Recognition of a MarR family regulator by a designed minibinder

The target was a MarR family transcriptional regulator from Nocardiaceae, possibly a single domain of that protein.

Target sequence: MSDDSAIAVGDVSVTAALLRAARVAAQATDDAFAADKLTVDHYLVLDTLAARPGATMAELRVDTRIPAPTLTRVVDRLVSIAAVYREVDPDDRRKVRVHPSPRGRQLHARLSLTVRDVEEQWLGELPAPESADLVRALAGLVRVGP

Its site spanned a helical region and adjoining strands. The helices presented nonpolar surface at Met57, Ala68, Pro69 and Thr72, beside the charges of Arg61, Arg73 and Asp76. The strands supplied Arg86, Val88 and Val96, and a loop added the basic Arg93, Arg94 and Lys95.

Starting binder sequence: MSKEEIERFYQILRDFFWLWLEDKGVTKISDEIKEEFKKEFFEEFPEYKNEDYYKLWEELFEEFKEDFEEYIEEERR

Co-folded model of the target and the binder:
């Protein structure tokens, strides 16, 4: 994405840089996932569940930062393609846990390769150590908010 | 409406209900809260804007509201 009213480099705040980078990443990933009829949000849910299978919907909301309306739609889509399944806690109807199926684990693995390819294209010249440092810094920023 | 359509709608509305109430910090469901929830639900799920689903929504919302009130009472004990 380009901006015809381009902001001079060096005046860009961290917030502005993150928002622009996130829009580039999301668009590129969504484009790459179009044949699957999936978006970056579906990937975020699968990626979170790979690390934390059986997360509750509330835990997914916190971990992914996807707004509740969108998260509900994303999870429903993943259920409809048999990538995840719901488990209602028999002792607490509020607690709906979401589990990756074997198909969902394979989908996540395939989508992860696609994400890596997309990232190689738009991260461009960033060396691997700097990429790892960037990921750590971003993970730290995500944990700071309310 | 088929049994499958009803079950899918139930699952969606239940998930949306508990997540939305938690995100909003709701501890009491007023008429105002119900109307805000209804508006946001149908904005996200415009495919359900028809009379069959409006009726089902009202029935299920009352069921979920009862569950919520029971939950809140249990937390106060």
């Amino acid at each position: 994405m380009s901006d015809d009213s381009a902001i001079a480099v060096g005046d860009v705040s961290v917030t502005a840089a993150l928002l622009r980078a996130a829009r580039v990443a999301a668009q590129a990933t969504d484009d790459a996932f179009a044949a699957d009829k999936l978006t970056v949000d579906h990937y975020l849910v699968l990626d979170t569940l790979a690390a934390r299978p059986g997360a509750t919907m509330a835990e997914l909301r916190v971990d992914t930062r996807i707004p509740a309306p969108t998260l509900t739609r994303v999870v429903d889509r993943l259920v409809s393609i048999a990538a995840v399944y719901r488990e209602v806690d028999p002792d607490d109807r509020r607690k709906v846990r979401v589990h990756p199926s074997p198909r969902g684990r394979q989908l996540h693995a395939r989508l992860s390769l696609t994400v890596r390819d997309v990232e190689e294209q738009w991260l461009g010249e960033l060396p691997a150590p700097e990429s790892a440092d960037l990921v750590r810094a971003l993970a730290g920023l995500v944990r700071v908010g309310p | 409406m088929s049994k499958e359509e009803i079950e899918r709608f139930y699952q969606i509305l239940r998930d949306f209900f508990w997540l939305w109430l938690e995100d909003k910090g709701v501890t009491k469901i007023s008429d105002e809260i119900k109307e805000e929830f209804k508006k946001e639900f149908f904005e996200e799920f415009p495919e359900y804007k028809n009379e069959d689903y409006y009726k089902l929504w009202e029935e299920l919302f009352e069921e979920f509201k009862e569950d919520f009130e029971e939950y809140i009472e249990e937390e106060r004990r």

The 77-residue binder met this site mainly through helix 1. Helix 2 and the following loop lay against target Pro69, Thr72 and Arg73, while helix 3 faced the basic loop. Each round tested a change to the current lead, the best design up to that point. All structures and effects were computed rather than measured, with a predicted interface score settling each comparison.

1. Glu44Asp, in binder helix 2, ranked far higher than the starting design and became the current lead. The shorter acid still touched target Pro69 and kept the backbone hydrogen bond to Arg73, but gave up the salt bridge to that arginine. Elsewhere, binder Ile12 gained target Thr72, binder Phe16 moved from Thr72 to target Ala68, and binder Leu19 reached target Arg61. The gain may have come from this reseating of helix 1.

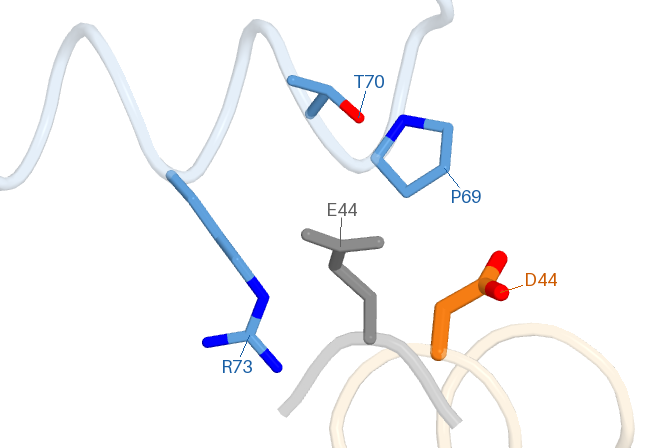
Glu44Asp beside target Pro69, Thr70 and Arg73, with the old side chain gray, the new one orange and target residues blue. Each close-up shows one of several predicted models, with close polar atoms joined by dashes; the text follows the consensus of the predictions, so the two can differ.

2. Leu19Ile, in helix 1, scored about level with the current lead and was not adopted. Isoleucine kept leucine's contacts with target Met57, Arg61 and Ala68 and added Leu71, while binder Glu22 and Asp23 settled against target Ala58 and Arg61, respectively. Either isomer apparently covered this patch adequately.

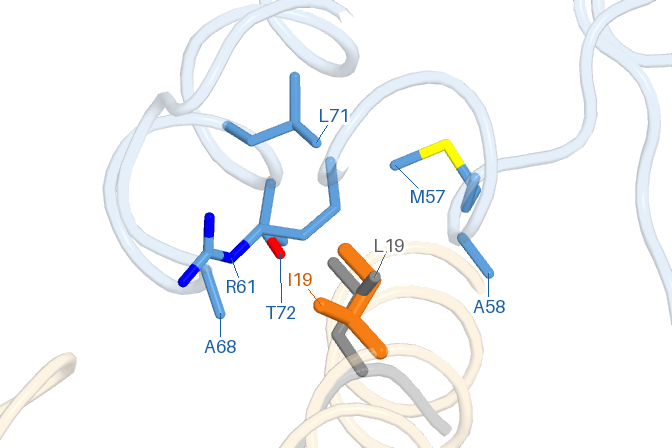
Leu19Ile among target Met57, Ala58, Arg61, Ala68, Leu71 and Thr72.

3. Glu43Arg, in helix 2, had a neutral predicted effect, and glutamate stayed. Neither side chain made a lasting contact with the target, which probably explains why even a reversal of charge was tolerated.

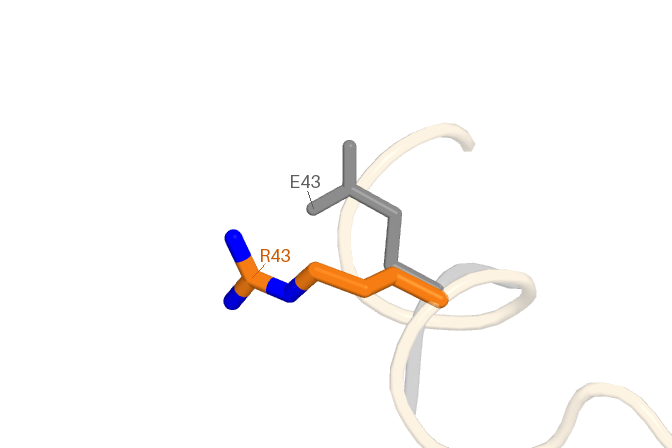
Glu43Arg, with no target residue near enough to be drawn.

4. Phe16Trp, in helix 1, was far inferior by the score. Tryptophan lay against target Ala68 and Pro69, as phenylalanine had, but binder Ile12 lost target Thr72 and binder Phe45 lost target Pro69. The larger ring seems to have disturbed the neighbouring packing without finding a new partner of its own.

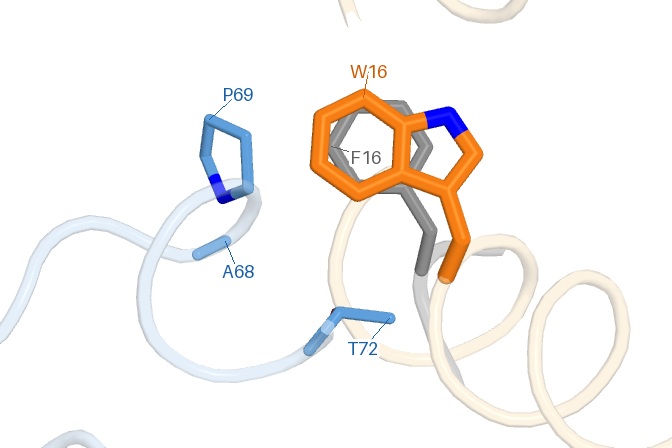
Phe16Trp beside target Ala68, Pro69 and Thr72.

5. Asp23Trp, in helix 1, was expected to reduce affinity. Aspartate had formed a salt bridge with target Arg61, whereas tryptophan only grazed that residue. An aromatic ring can stack on arginine, but here it apparently offered too little to replace the charge pair.

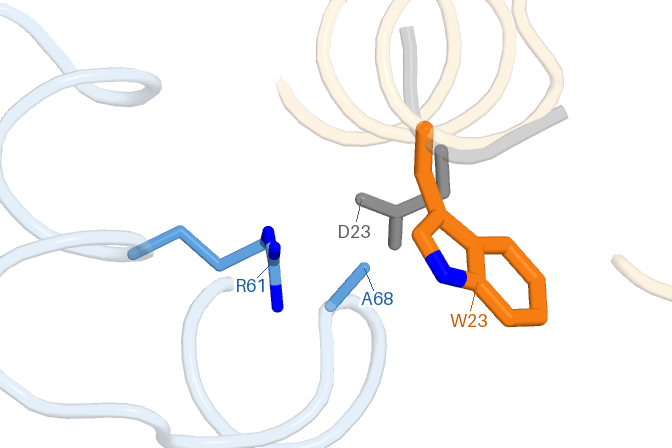
Asp23Trp near target Arg61 and Ala68.

6. Phe45Pro, in the loop after helix 2, ranked far lower. The phenyl ring had covered target Pro69, Thr72 and Arg73, of which proline retained only Arg73. Binder Asp44 also left Pro69, binder Ile12 left Thr72, and binder Glu47 lost its salt bridge to Arg73. New contacts by binder Gln11 and Phe16 did not compensate. Proline probably both removed nonpolar surface and constrained the loop.

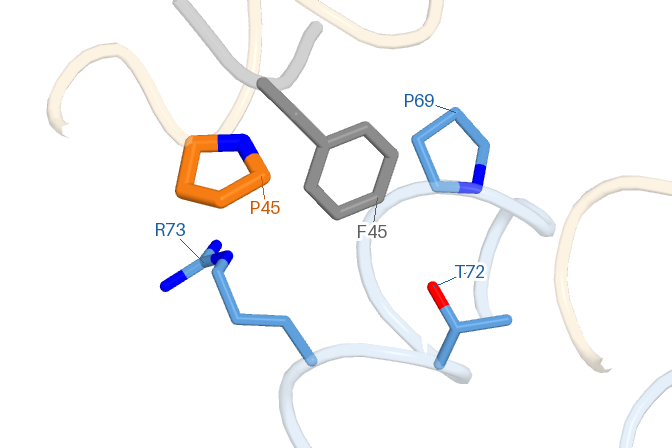
Phe45Pro beside target Pro69, Thr72 and Arg73.

7. For Phe16Val, the predicted effect was strongly negative. Valine touched target Thr72 instead of Ala68 and Pro69, and binder Phe45 lost its own contact with Thr72. Taken with round 4, this suggested a space well matched to phenylalanine, which valine underfilled and tryptophan crowded.

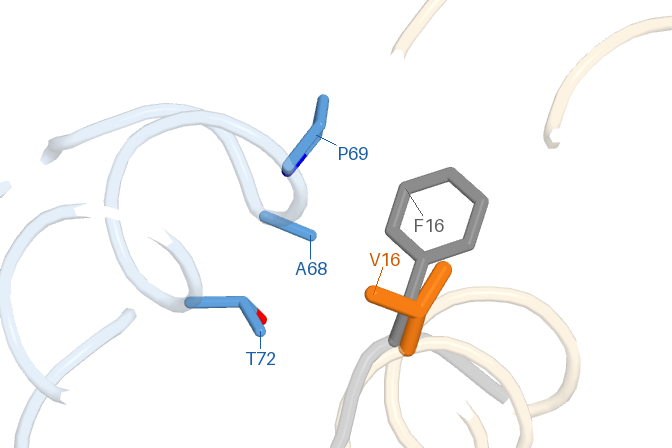
Phe16Val with target Ala68, Pro69 and Thr72.

8. Asp44Asn left the ranking essentially unchanged, so aspartate was retained. The amide preserved both the contact with target Pro69 and the backbone hydrogen bond to Arg73. Because a neutral residue of similar size served equally well, the gain in round 1 probably reflected a shorter side chain, with no need for negative charge.

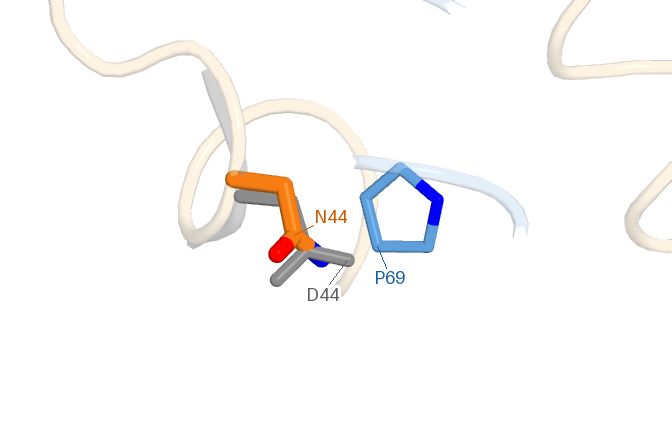
Asp44Asn next to target Pro69.

9. Asp15Ala, in helix 1, was expected to reduce affinity sharply. Aspartate had rested against target Met57 and formed a salt bridge with Arg86, linking the helical and strand portions of the site. The alanine variant could not be placed reliably on the target, so its contacts were unknown, but the result suggested that this acid helped to anchor the binder.

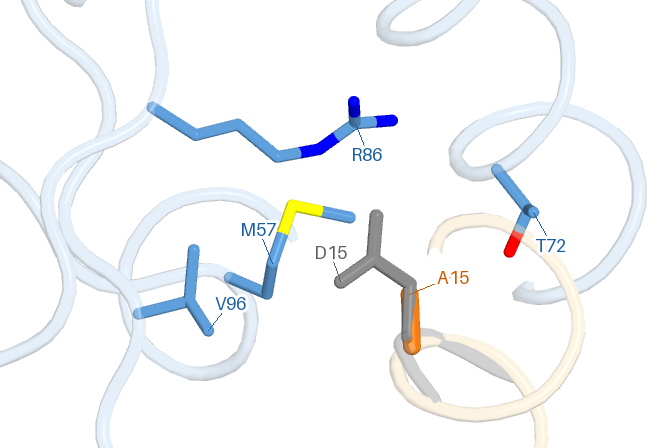
Asp15Ala, laid onto the earlier design's pose, with target Met57, Thr72, Arg86 and Val96.

10. Arg8Asn, early in helix 1, ranked far lower than the current lead. Arginine had lain against target Asp76 and paired with its charge, while asparagine made no persistent contact. The short, neutral amide presumably lacked both the reach and the attraction to engage that acid.

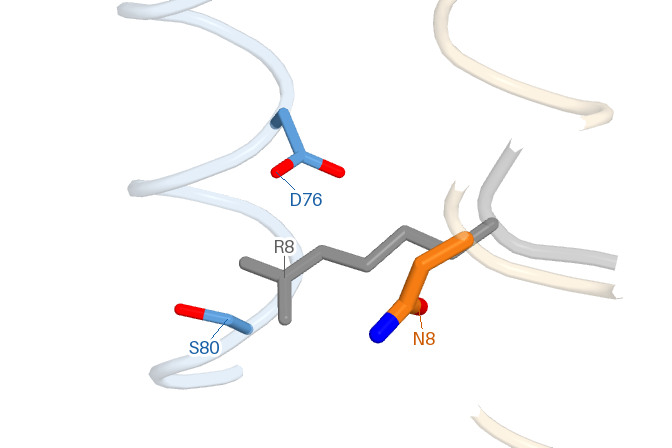
Arg8Asn near target Asp76 and Ser80.

11. Ile12Lys, one helical turn further on, was markedly inferior by the score. Lysine kept isoleucine's contacts with target Thr72 and Asp76 and even formed a salt bridge with the latter, but it brought positive charge close to target Arg73. That repulsion, or the loss of a compact hydrophobic side chain, may have outweighed the new pairing.

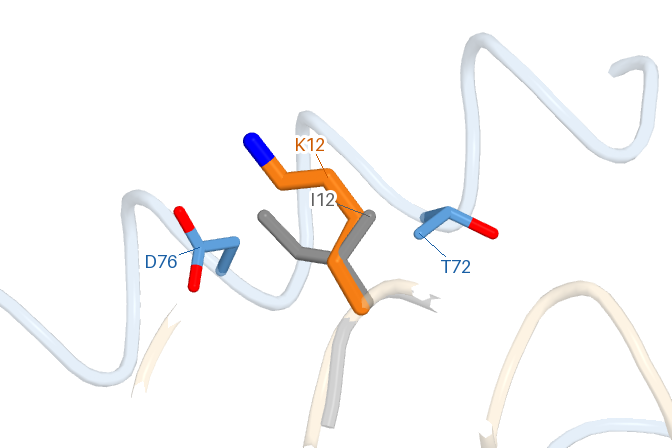
Ile12Lys beside target Thr72 and Asp76.

12. The predicted effect of Arg8Glu was negative. Glutamate still touched target Asp76, but two like charges now stood where the salt bridge had been. The penalty was nevertheless smaller than with asparagine, so charge alone could not explain both results; keeping some contact with Asp76 may have softened the loss.

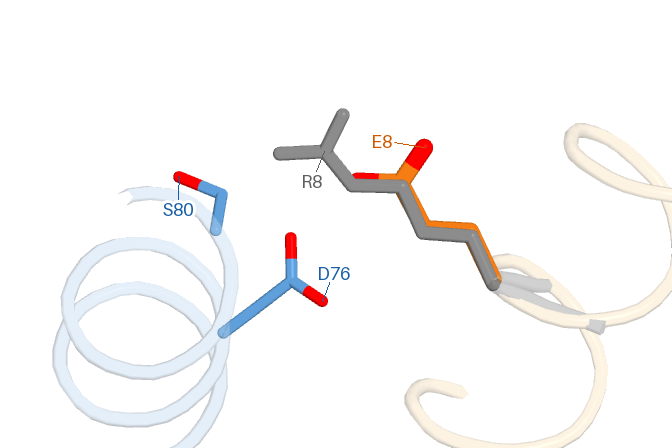
Arg8Glu with target Asp76 and Ser80.

13. Glu22Asp, in helix 1, ranked about the same and was not carried forward. Glutamate had only brushed target Ala58, whereas aspartate formed a salt bridge with target Arg61. That arginine already had a partner in binder Asp23, which may be why a second acid added little.

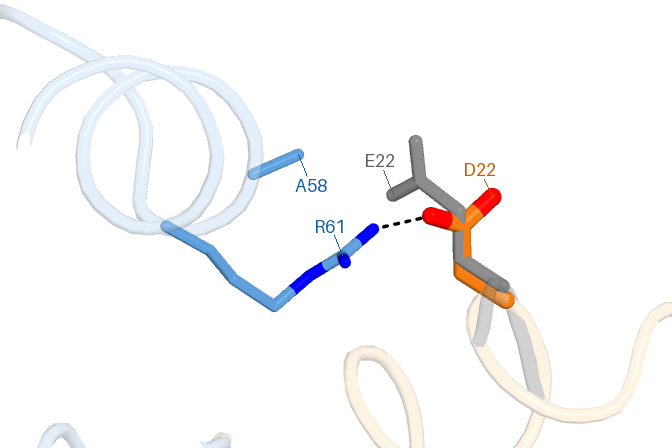
Glu22Asp near target Ala58 and Arg61.

14. Glu74Asp, in helix 3, was expected to leave affinity much as it was, and the current lead stood. Neither acid held a steady contact with the target. The salt bridge between binder Glu70 and target Arg93 disappeared without evident cost, suggesting that this pair was dispensable.

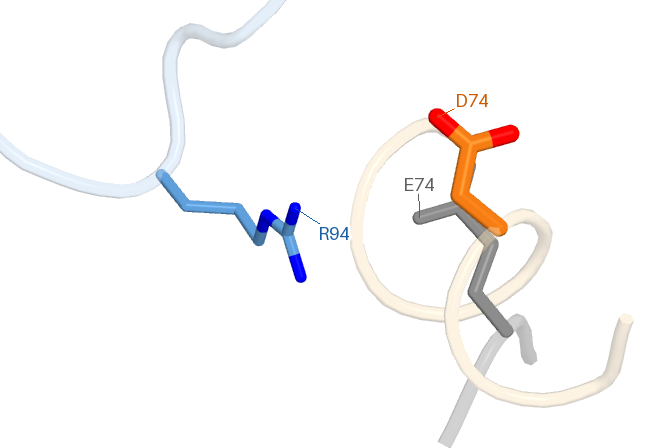
Glu74Asp with target Arg94.

15. Ile12Tyr had a large negative predicted effect. Tyrosine stayed against target Thr72 and Asp76 and added a hydrogen bond to Asp76, while binder Glu70 again parted from target Arg93. As with lysine, a new polar interaction accompanied a much poorer result. Both substitutions were consistent with a preference for a compact, nonpolar side chain here.

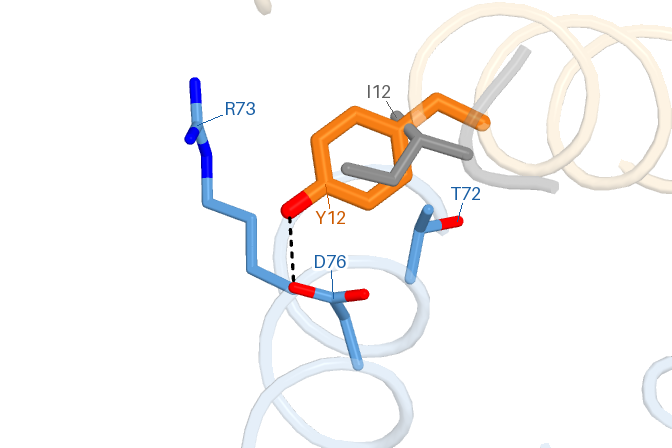
Ile12Tyr beside target Thr72, Arg73 and Asp76.

16. Leu19Ala ranked lower. Alanine kept target Ala68 but no longer reached Met57 or Arg61. Binder Phe16 and Glu22 picked up contacts, while binder Asp67 and Glu70 both lost their salt bridges to target Arg93. Given that isoleucine had been tolerated, the position appeared to need hydrophobic bulk more than one exact shape.

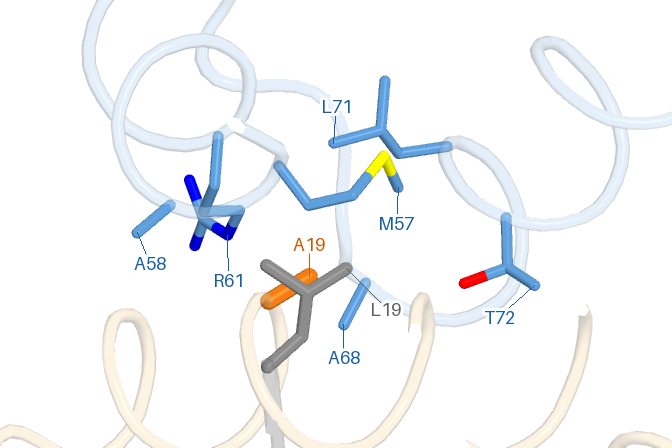
Leu19Ala among target Met57, Ala58, Arg61, Ala68, Leu71 and Thr72.

17. Arg14Lys, in helix 1, proved far inferior by the score. Arginine had rested on target Val96, close to the like charge of Arg86. Lysine kept Val96, avoided that close approach and formed a hydrogen bond to the backbone of target Arg93, although binder Glu70 lost its salt bridge there. These contacts did not explain so large a drop.

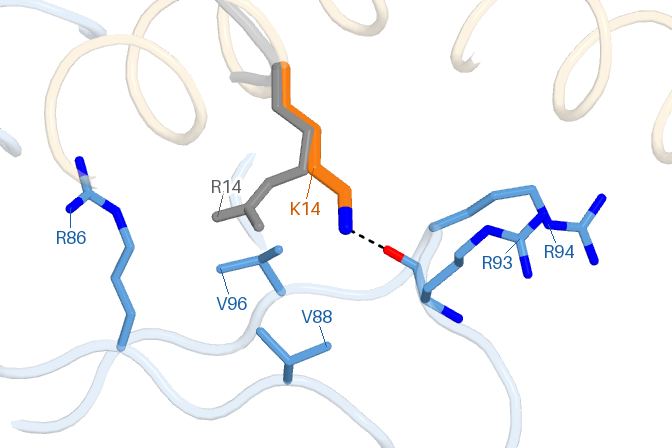
Arg14Lys with target Arg86, Val88, Arg93, Arg94 and Val96.

18. Gln11Trp, in helix 1, was expected to enhance affinity and became the current lead. Glutamine had touched only target Arg86, but tryptophan extended across Arg86, Val88 and Val96. Binder Arg14 also gained a hydrogen bond to the backbone of target Arg94. The broad indole ring probably suited the surface formed by the two valines and the long side chain of Arg86.

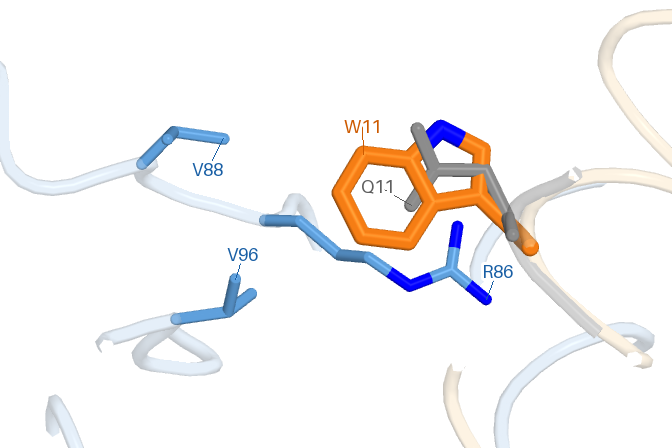
Gln11Trp beside target Arg86, Val88 and Val96.

The best design overall was Glu44Asp + Gln11Trp, which ranked far higher than the start and had a confidently predicted interface.

Final binder sequence: MSKEEIERFYWILRDFFWLWLEDKGVTKISDEIKEEFKKEFFEDFPEYKNEDYYKLWEELFEEFKEDFEEYIEEERR

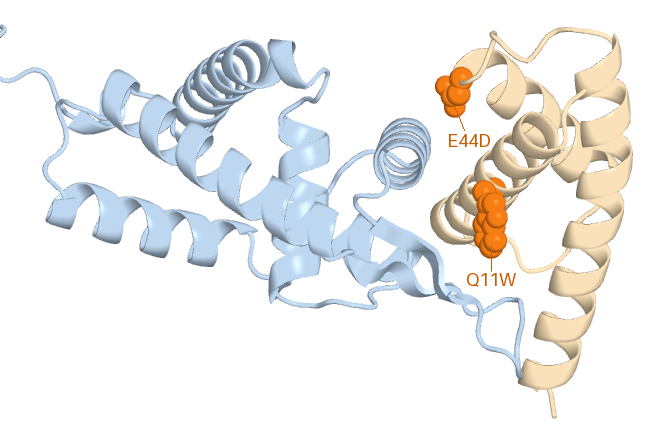
The whole final complex, with the target pale blue, the binder pale orange and the changed side chains, Trp11 and Asp44, as orange spheres.

The predictions favored a binder whose first helix joined fitted nonpolar side chains to well-placed charges. Binder Trp11 covered the target's strand valines, Ile12 met target Thr72, Phe16 fitted target Ala68 and Pro69, and leucine or isoleucine at binder position 19 reached target Met57. Binder Arg8, Asp15 and Asp23 paired with target Asp76, Arg86 and Arg61, respectively, and binder position 14 strongly preferred arginine to lysine. Beyond helix 1, the favored arrangement was a short aspartate or asparagine at position 44, followed by phenylalanine lying across target Pro69, Thr72 and Arg73. Helix 3 contacted the target's basic loop through binder Asp67, Tyr71 and, in the final design, Glu74, though its contribution was little tested.

The predictions disfavored removing the salt bridges at binder positions 8, 15 and 23, resizing Phe16, trimming Leu19 to alanine, putting proline at 45, or placing a long charged or polar aromatic residue at 12. The changes tried at binder positions 22, 43 and 74 made little difference, and an added salt bridge or hydrogen bond was not in itself enough to raise predicted affinity.